# Tuning a minibinder against a glyoxalase-like protein

The starting design is a 63-residue minibinder that sits against its target, a glyoxalase-like domain-containing protein from Streptomyces, mainly through its first and fourth strands. All structures here are computed, and every verdict on binding is a prediction drawn from a modelled interface, with nothing measured.

Target sequence: MTATTAPAARTSLRRFWGEAMDWTLHEVTDDQAVLRSAKGVGPYLEFLRTPGVKTVPDRVHIDLLPYPGDGQEAEVARLRALGATDLDLGQGDVPWRCLADPEGHEFCVLAPR

Starting design: GVRDDIRPDDGSEPLDLARDTPDEARERVRDVPGVSFERLGPDSFMLEFTDLDTGRVMTIVVN

Backbone model:
């Protein structure tokens, strides 16, 4: 995941996604922040600085499922406590919740499986 | 903008989700533990990441 932000804003975004996914920060540079699971298994999630301001629609969309055993409302409440906000994109009455991360990037919380 | 990358544990080049084709994305994640791939259309696909520690699932849709 790539973000164009100031250093302080990148730190806030890194903390949000690290806590949202229960992952730890492995690396921060001027151009990126890298997260991975706390036990160091599975893929990395990278936030990369890109040139300029976003001028095209973002083709990448993130969906989160609630943790096993949790409901959607509990997950949304947890994410809002971490700094996410509800986002109304005109989606209407759908089974998912649209949120914005602290940098305004949209993502959704799905219904539990 | 915001871009998700998958970085294999061996230090190989990360997947560029904003630029890769579905075929390229499928090949890059084929052997990555906890990641599955589904093609959604000619230029769109979905990846499903399962955190092997917690069972948390994140889905990334690229259109």
């Amino acid at each position: 995941m790539t973000a164009t932000t100031a250093p302080a804003a990148r730190t806030s975004l890194r903390r949000f996604w690290g806590e949202a996914m229960d992952w730890t920060l492995h690396e921060v540079t001027d151009d990126q922040a890298v997260l991975r699971s706390a036990k160091g298994v599975g893929p990395y999630l990278e936030f990369l600085r890109t040139p300029g301001v976003k001028t095209v629609p973002d083709r990448v969309h993130i969906d989160l499922l609630p943790y096993p055993g949790d409901g959607q409302e509990a997950e949304v409440a947890r994410l809002r406590a971490l700094g996410a906000t509800d986002l109304d994109l005109g989606q209407g009455d759908v089974p998912w919740r649209c949120l914005a991360d602290p940098e305004g990037h949209e993502f959704c919380v799905l219904a539990p499986r | 903008g915001v871009r998700d990358d998958i970085r294999p544990d061996d230090g190989s080049e990360p997947l560029d989700l904003a630029r890769d084709t579905p075929d390229e994305a499928r090949e890059r994640v084929r052997d990555v533990p906890g990641v599955s791939f589904e093609r959604l259309g000619p230029d769109s696909f979905m990846l499903e990441f399962t955190d092997l520690d917690t069972g948390r699932v994140m889905t990334i849709v690229v259109n």

The binder's fourth strand pairs backbone to backbone with the target strand around His61 to Leu65. Its first strand lies by the target's N-terminus and Glu46, while its third reaches the target's Trp23 and Pro43. Each step changes the binder and is compared with the current lead, initially the starting design.

## Step 1: R56E

Q: Arg56, in the binder's fourth strand, forms a salt bridge with target Glu75, rests against Met21 and Tyr67, and hydrogen-bonds to the backbone of Ala20 and Leu65. What does glutamate do here?

A: The design ranks far lower, and no reliable pose emerges. Although target Arg78 is nearby, reversing the charge probably sets up repulsion with Glu75 and forfeits arginine's hydrogen bonds.

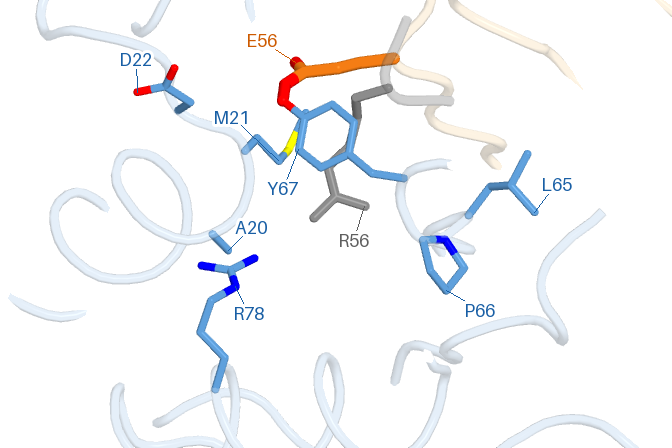
R56E near target Met21, Tyr67 and Arg78, with the old side chain gray, the new one orange and target residues blue. The close-ups each come from a single predicted structure, whose polar contacts are dashed; some don't hold up in repeat predictions, and the text doesn't count them.

## Step 2: D9S

Q: The binder's loop residue Asp9 makes a salt bridge with target Arg36. How does serine compare?

A: The ranking holds about level, and Asp9 stays. Serine finds no lasting contact, which suggests that this salt bridge contributes little.

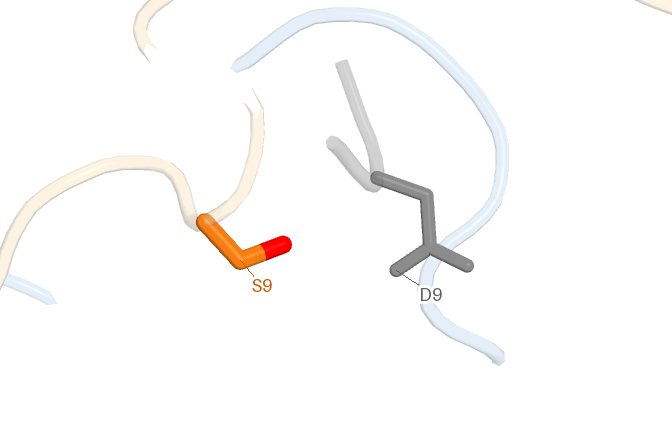
D9S, with the old binder overlaid on the new pose and no target residue close enough to draw.

## Step 3: G1K

Q: Gly1 opens the binder's first strand, its backbone hydrogen-bonded to target Thr50. What if it becomes lysine?

A: The modelled interaction is about as strong, so glycine remains. Lysine trades that bond for contact with target Lys54 and a salt bridge to Asp58, apparently an even exchange.

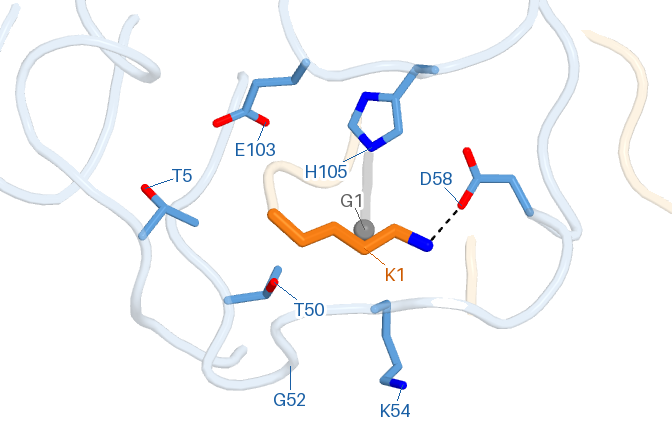
G1K near target Thr50, Lys54 and Asp58, with the old binder overlaid on the new pose.

## Step 4: V62E

Q: Val62, in the binder's fourth strand, leans on target Arg59. How does glutamate fare beside that positive charge?

A: This change is expected to hurt, and the binder cannot be placed with confidence. Valine favors strands, and losing its shape and packing may cost more than a charge pair could repay.

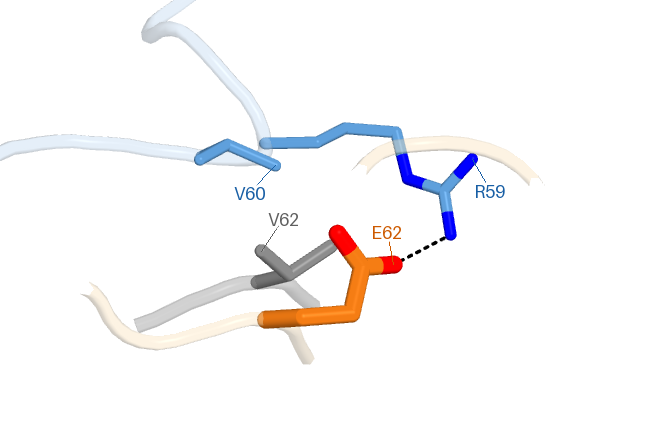
V62E beside target Arg59 and Val60.

## Step 5: D53T/M58K

Q: The binder's loop residue Asp53 touches target Lys39, and its fourth-strand Met58 nestles among target Met21, Ile62 and Leu64. What happens with threonine and lysine, respectively?

A: The variant is expected to be a weaker binder, and its pose is uncertain. A charge in that hydrophobic patch is the likely culprit, though this step cannot separate the two changes.

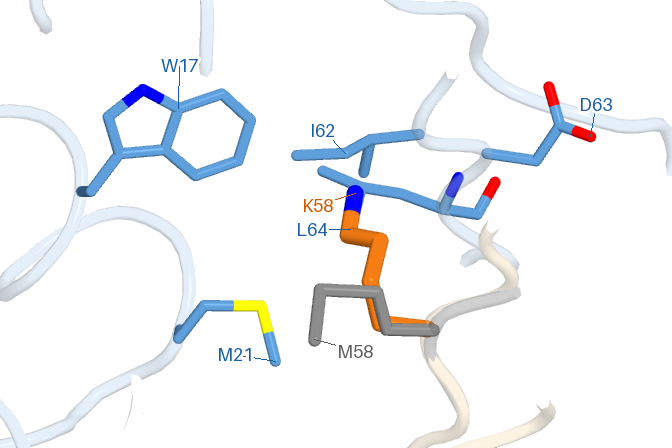
M58K overlaid on the earlier design's pose, among target Trp17, Met21, Ile62 and Leu64.

## Step 6: G55K

Q: Gly55, in the binder's fourth strand, only grazes target Pro68. Does lysine make a difference?

A: The rank hardly moves, and the change is left behind. Lysine also just brushes Pro68, so this position seems peripheral.

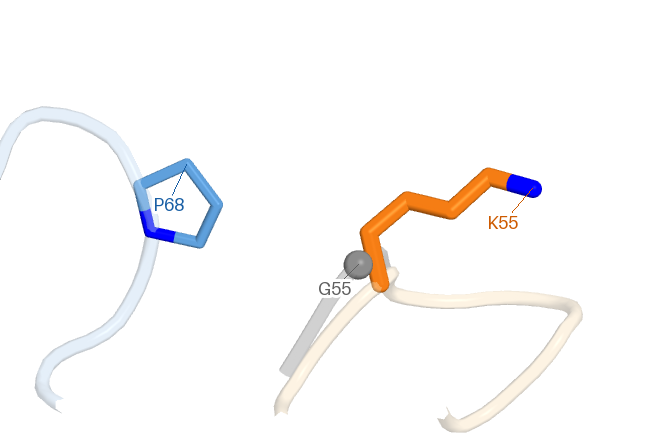
G55K beside target Pro68.

## Step 7: D9E

Q: What if binder Asp9, the loop partner of target Arg36, lengthens to glutamate?

A: Predicted binding is much the same, and aspartate stays. Glutamate keeps the salt bridge and adds contact with target Gly42. Together with the serine result, this points to a tolerant position.

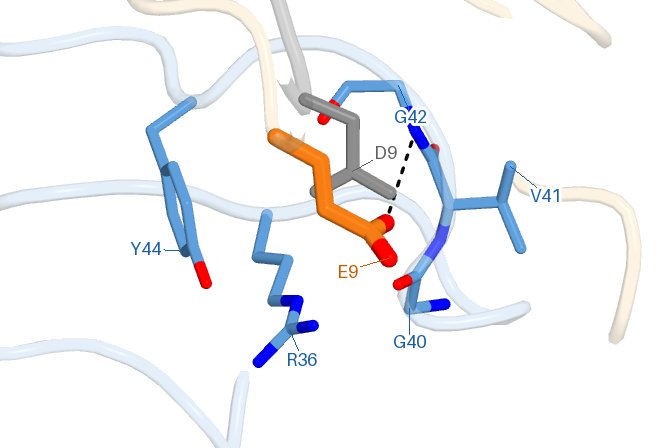
D9E near target Arg36, Gly42 and Tyr44.

## Step 8: V2A

Q: Val2, in the binder's first strand, touches target Met1, Thr2, Ala3 and His105. What does trimming it to alanine do?

A: The design ranks about the same, so valine is retained. Alanine has no steady partner and the pose shifts. New contacts, binder Pro14 against target Glu46 and a salt bridge from binder Asp53 to target Lys39, may compensate.

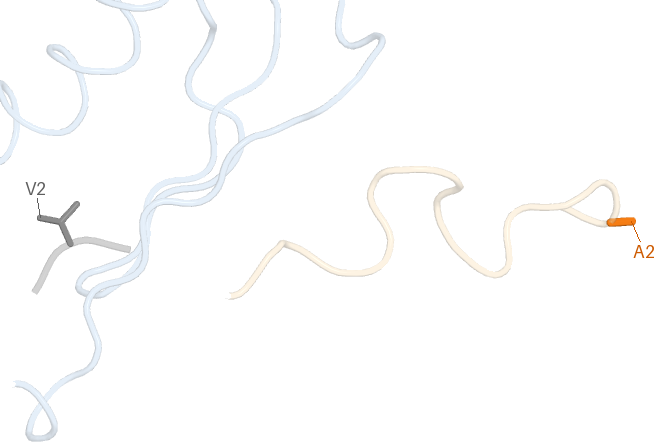
V2A, with the old binder overlaid on the new pose and no target residue within drawing range.

## Step 9: D20A

Q: Asp20, in a binder loop, makes only glancing contact with target Arg59. How does alanine fare?

A: It ranks higher, and D20A becomes the current lead. The backbone of Ala20 hydrogen-bonds to target Arg59, while binder Asp9 settles against target Arg36 and Tyr44. Because the new bond uses the backbone, the benefit may come indirectly, from how the loop sits.

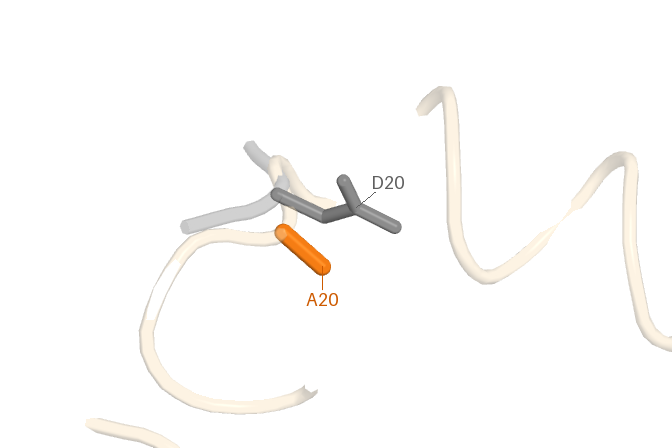
D20A, with no target residue near enough to show.

## Step 10: A18D

Q: The backbone of binder Ala18, also in a loop, hydrogen-bonds to target Arg59. What does aspartate bring?

A: There is no clear change in rank, and Ala18 stays. Aspartate still bonds to Arg59 and gains a salt bridge with target Lys54, but it also approaches target Asp58. Attraction and repulsion may cancel.

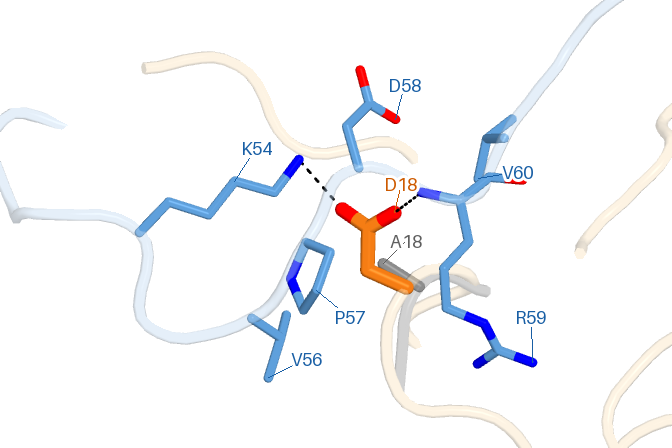
A18D near target Lys54, Asp58 and Arg59.

## Step 11: M58L

Q: In the current lead, binder Met58 contacts target Trp17, Met21, Leu45, Ile62 and Leu64. How does leucine compare?

A: The two rank about equally, and methionine is kept. Leucine no longer reaches Trp17 or Leu45 but still covers Met21, Ile62 and Leu64, which appears to be enough.

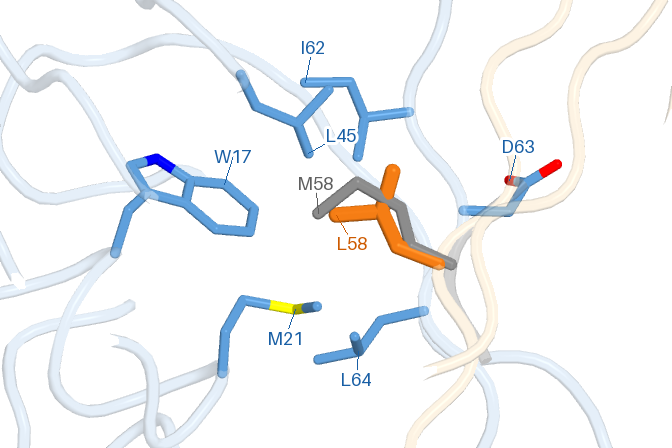
M58L among target Trp17, Met21, Leu45, Ile62 and Leu64.

## Step 12: D5F/T59R

Q: The binder's first-strand Asp5 pairs through its backbone with the like-charged target Glu46, and its fourth-strand Thr59 pairs with target Asp63. What follows when they become phenylalanine and arginine?

A: The modelled interaction gets stronger, and both changes join the current lead. The backbone bonds persist. Phe5 lies against target Glu46 and Leu48, while binder Arg59 reaches target Leu65 and Leu110, though near the positive Arg113. Relief of acidic repulsion and extra packing are plausible reasons, but neither change can be credited alone.

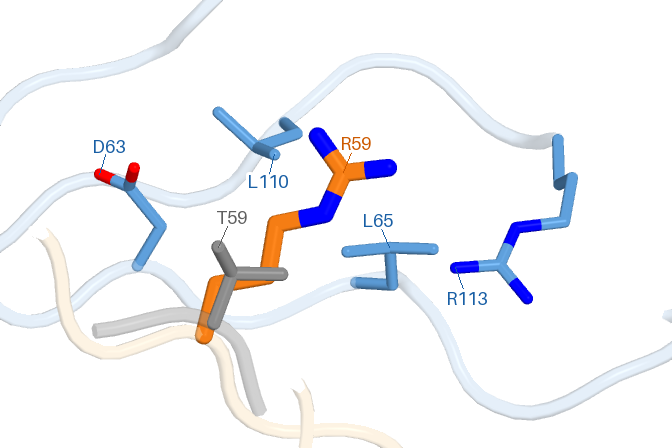
T59R near target Asp63, Leu65, Leu110 and Arg113.

## Step 13: M58Q

Q: Binder Met58 now sits against target Trp17, Met21, Ile62 and Leu64. What about glutamine, which is similar in length?

A: The design ranks lower. Glutamine hydrogen-bonds to the backbone of target Met21 but loses Trp17 and Ile62, and binder Asp51 loses its bond to target Trp23. With leucine tolerated, the patch seems to prefer a nonpolar occupant.

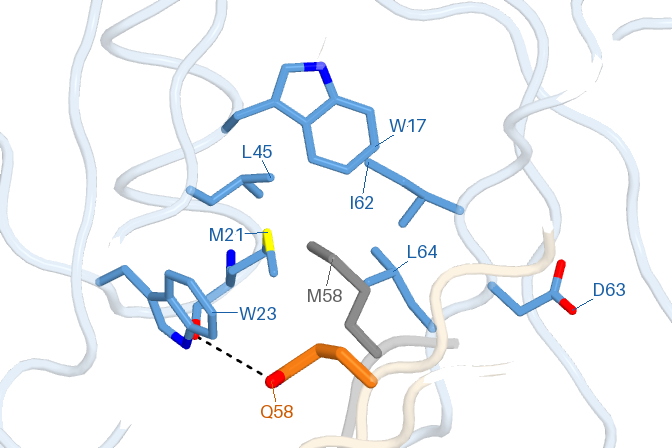
M58Q among target Trp17, Met21, Trp23, Ile62 and Leu64.

## Step 14: I6L/R59I

Q: The binder's first-strand Ile6 touches target Pro43 and Leu45, and its Arg59 lies over target Leu65 and Leu110. What do leucine and isoleucine do in their places?

A: Together they leave predicted binding about where it is, and neither is adopted. Leu6 keeps only Pro43. Ile59 keeps Leu65 and the backbone bond to target Asp63, and removing the charge near target Arg113 may offset the lost packing.

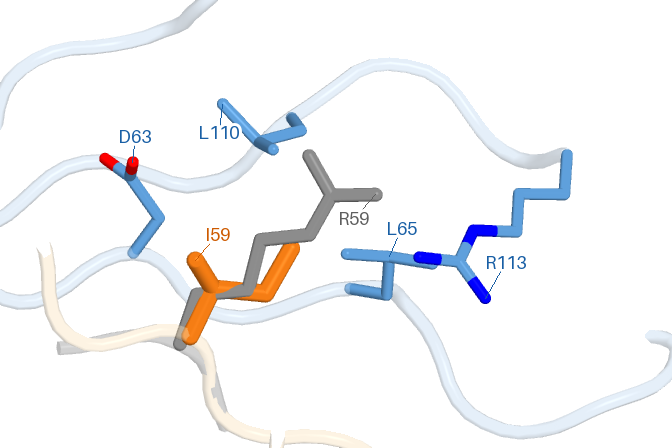
R59I near target Asp63, Leu65, Leu110 and Arg113.

## Step 15: G1Q

Q: Binder Gly1 holds target Thr50 through backbone hydrogen bonding. Does glutamine alter things?

A: The rank is essentially unchanged, so glycine stays. Glutamine makes the same backbone bonds, and its side chain appears to add nothing.

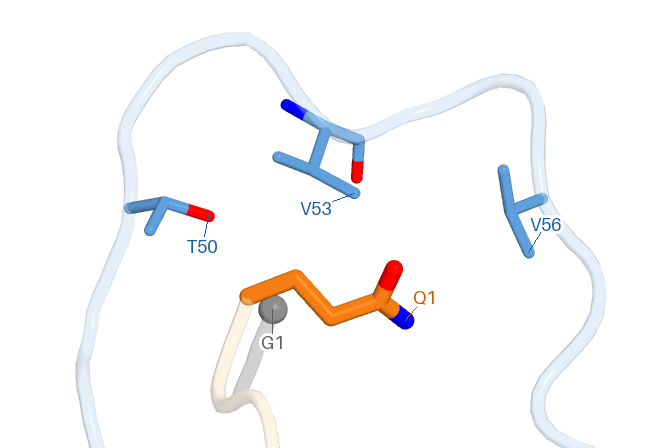
G1Q near target Thr50, Val53 and Val56.

## Step 16: D43Y

Q: The binder's loop residue Asp43 offers its backbone to target Arg59. What happens with tyrosine?

A: The change is expected neither to help nor to hurt, and is not carried forward. Tyrosine keeps the same hydrogen bond, which probably depends little on the side chain.

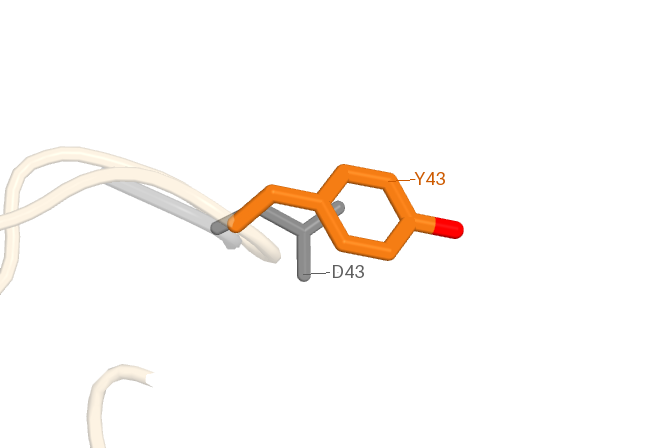
D43Y, with no target residue close enough to appear.

## Step 17: F49I

Q: Phe49, in the binder's third strand, rests on target Pro43 and Leu45. How does the smaller isoleucine do?

A: This variant is expected to be a stronger binder and becomes the current lead. Ile49 keeps those partners and adds target Trp23, while binder Val2 and Pro14 gain contact with target His105 and Glu46, respectively. A branched, strand-favoring side chain may fit this surface better than a flat ring.

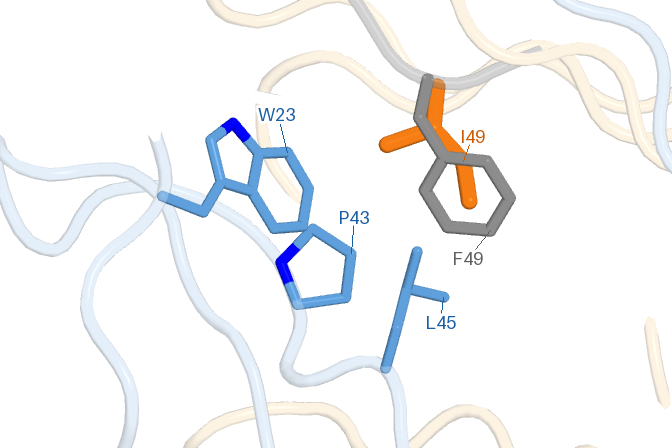
F49I against target Trp23, Pro43 and Leu45.

## Step 18: R7L

Q: Arg7, in the binder's first strand, pairs with the backbone of target Tyr44, lies against that residue and forms a salt bridge with target Glu46. What if it becomes leucine?

A: The modelled interaction gets weaker, so Arg7 stays. Leucine makes no stable contact, and binder Gly1, Val2 and Arg3 each lose an interaction too. Arginine probably helps anchor the whole strand.

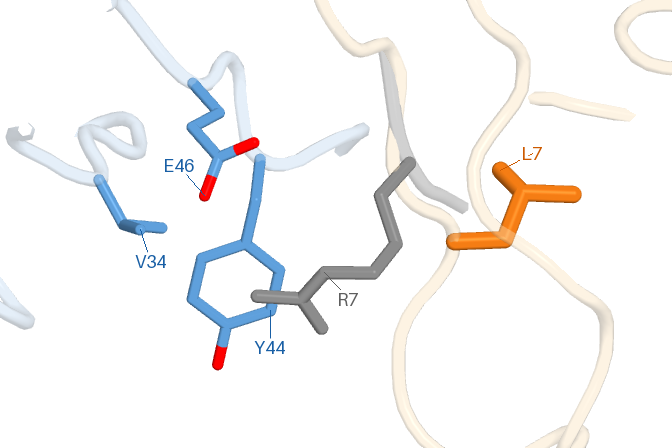
R7L near target Val34, Tyr44 and Glu46.

## The final design: D5F/D20A/F49I/T59R

The best design overall is the one from step 17, which ranks far higher than the start and has a confidently predicted interface.

Final sequence: GVRDFIRPDDGSEPLDLARATPDEARERVRDVPGVSFERLGPDSFMLEITDLDTGRVMRIVVN

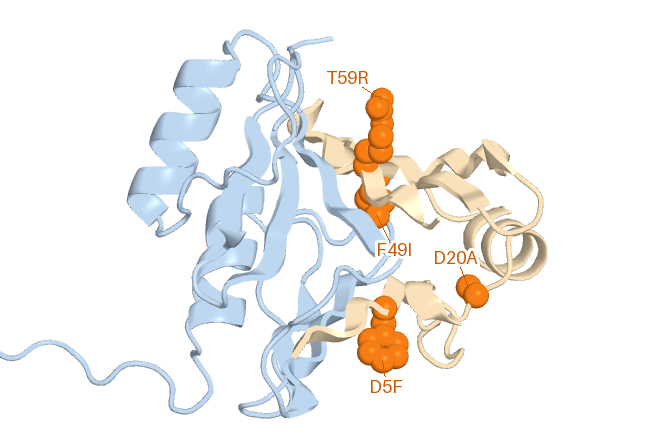
The whole final complex, with the target pale blue, the binder pale orange and the side chains changed by D5F/D20A/F49I/T59R as orange spheres.

## What this target wants from a binder

The predictions favor backbone pairing along two stretches: the binder's first strand with target Tyr44 to Thr50, and its fourth with target His61 to Leu65. Arginine is favored at binder positions 7 and 56, facing target Glu46 and Glu75, respectively.

Elsewhere they favor nonpolar packing: methionine or leucine at binder position 58, isoleucine over phenylalanine at 49, and valine over glutamate at 62. Alanine is preferred to aspartate at 20. Binder Phe5 and Arg59 are expected to help as a pair, though position 59 may not need its charge. Binder positions 1, 2, 9, 18, 43 and 55 tolerate the changes tried without gaining from them.

The predictions argue against glutamate at binder position 56 or 62, leucine at 7, and a polar or charged side chain at 58, where the target presents its hydrophobic patch of Met21, Ile62 and Leu64.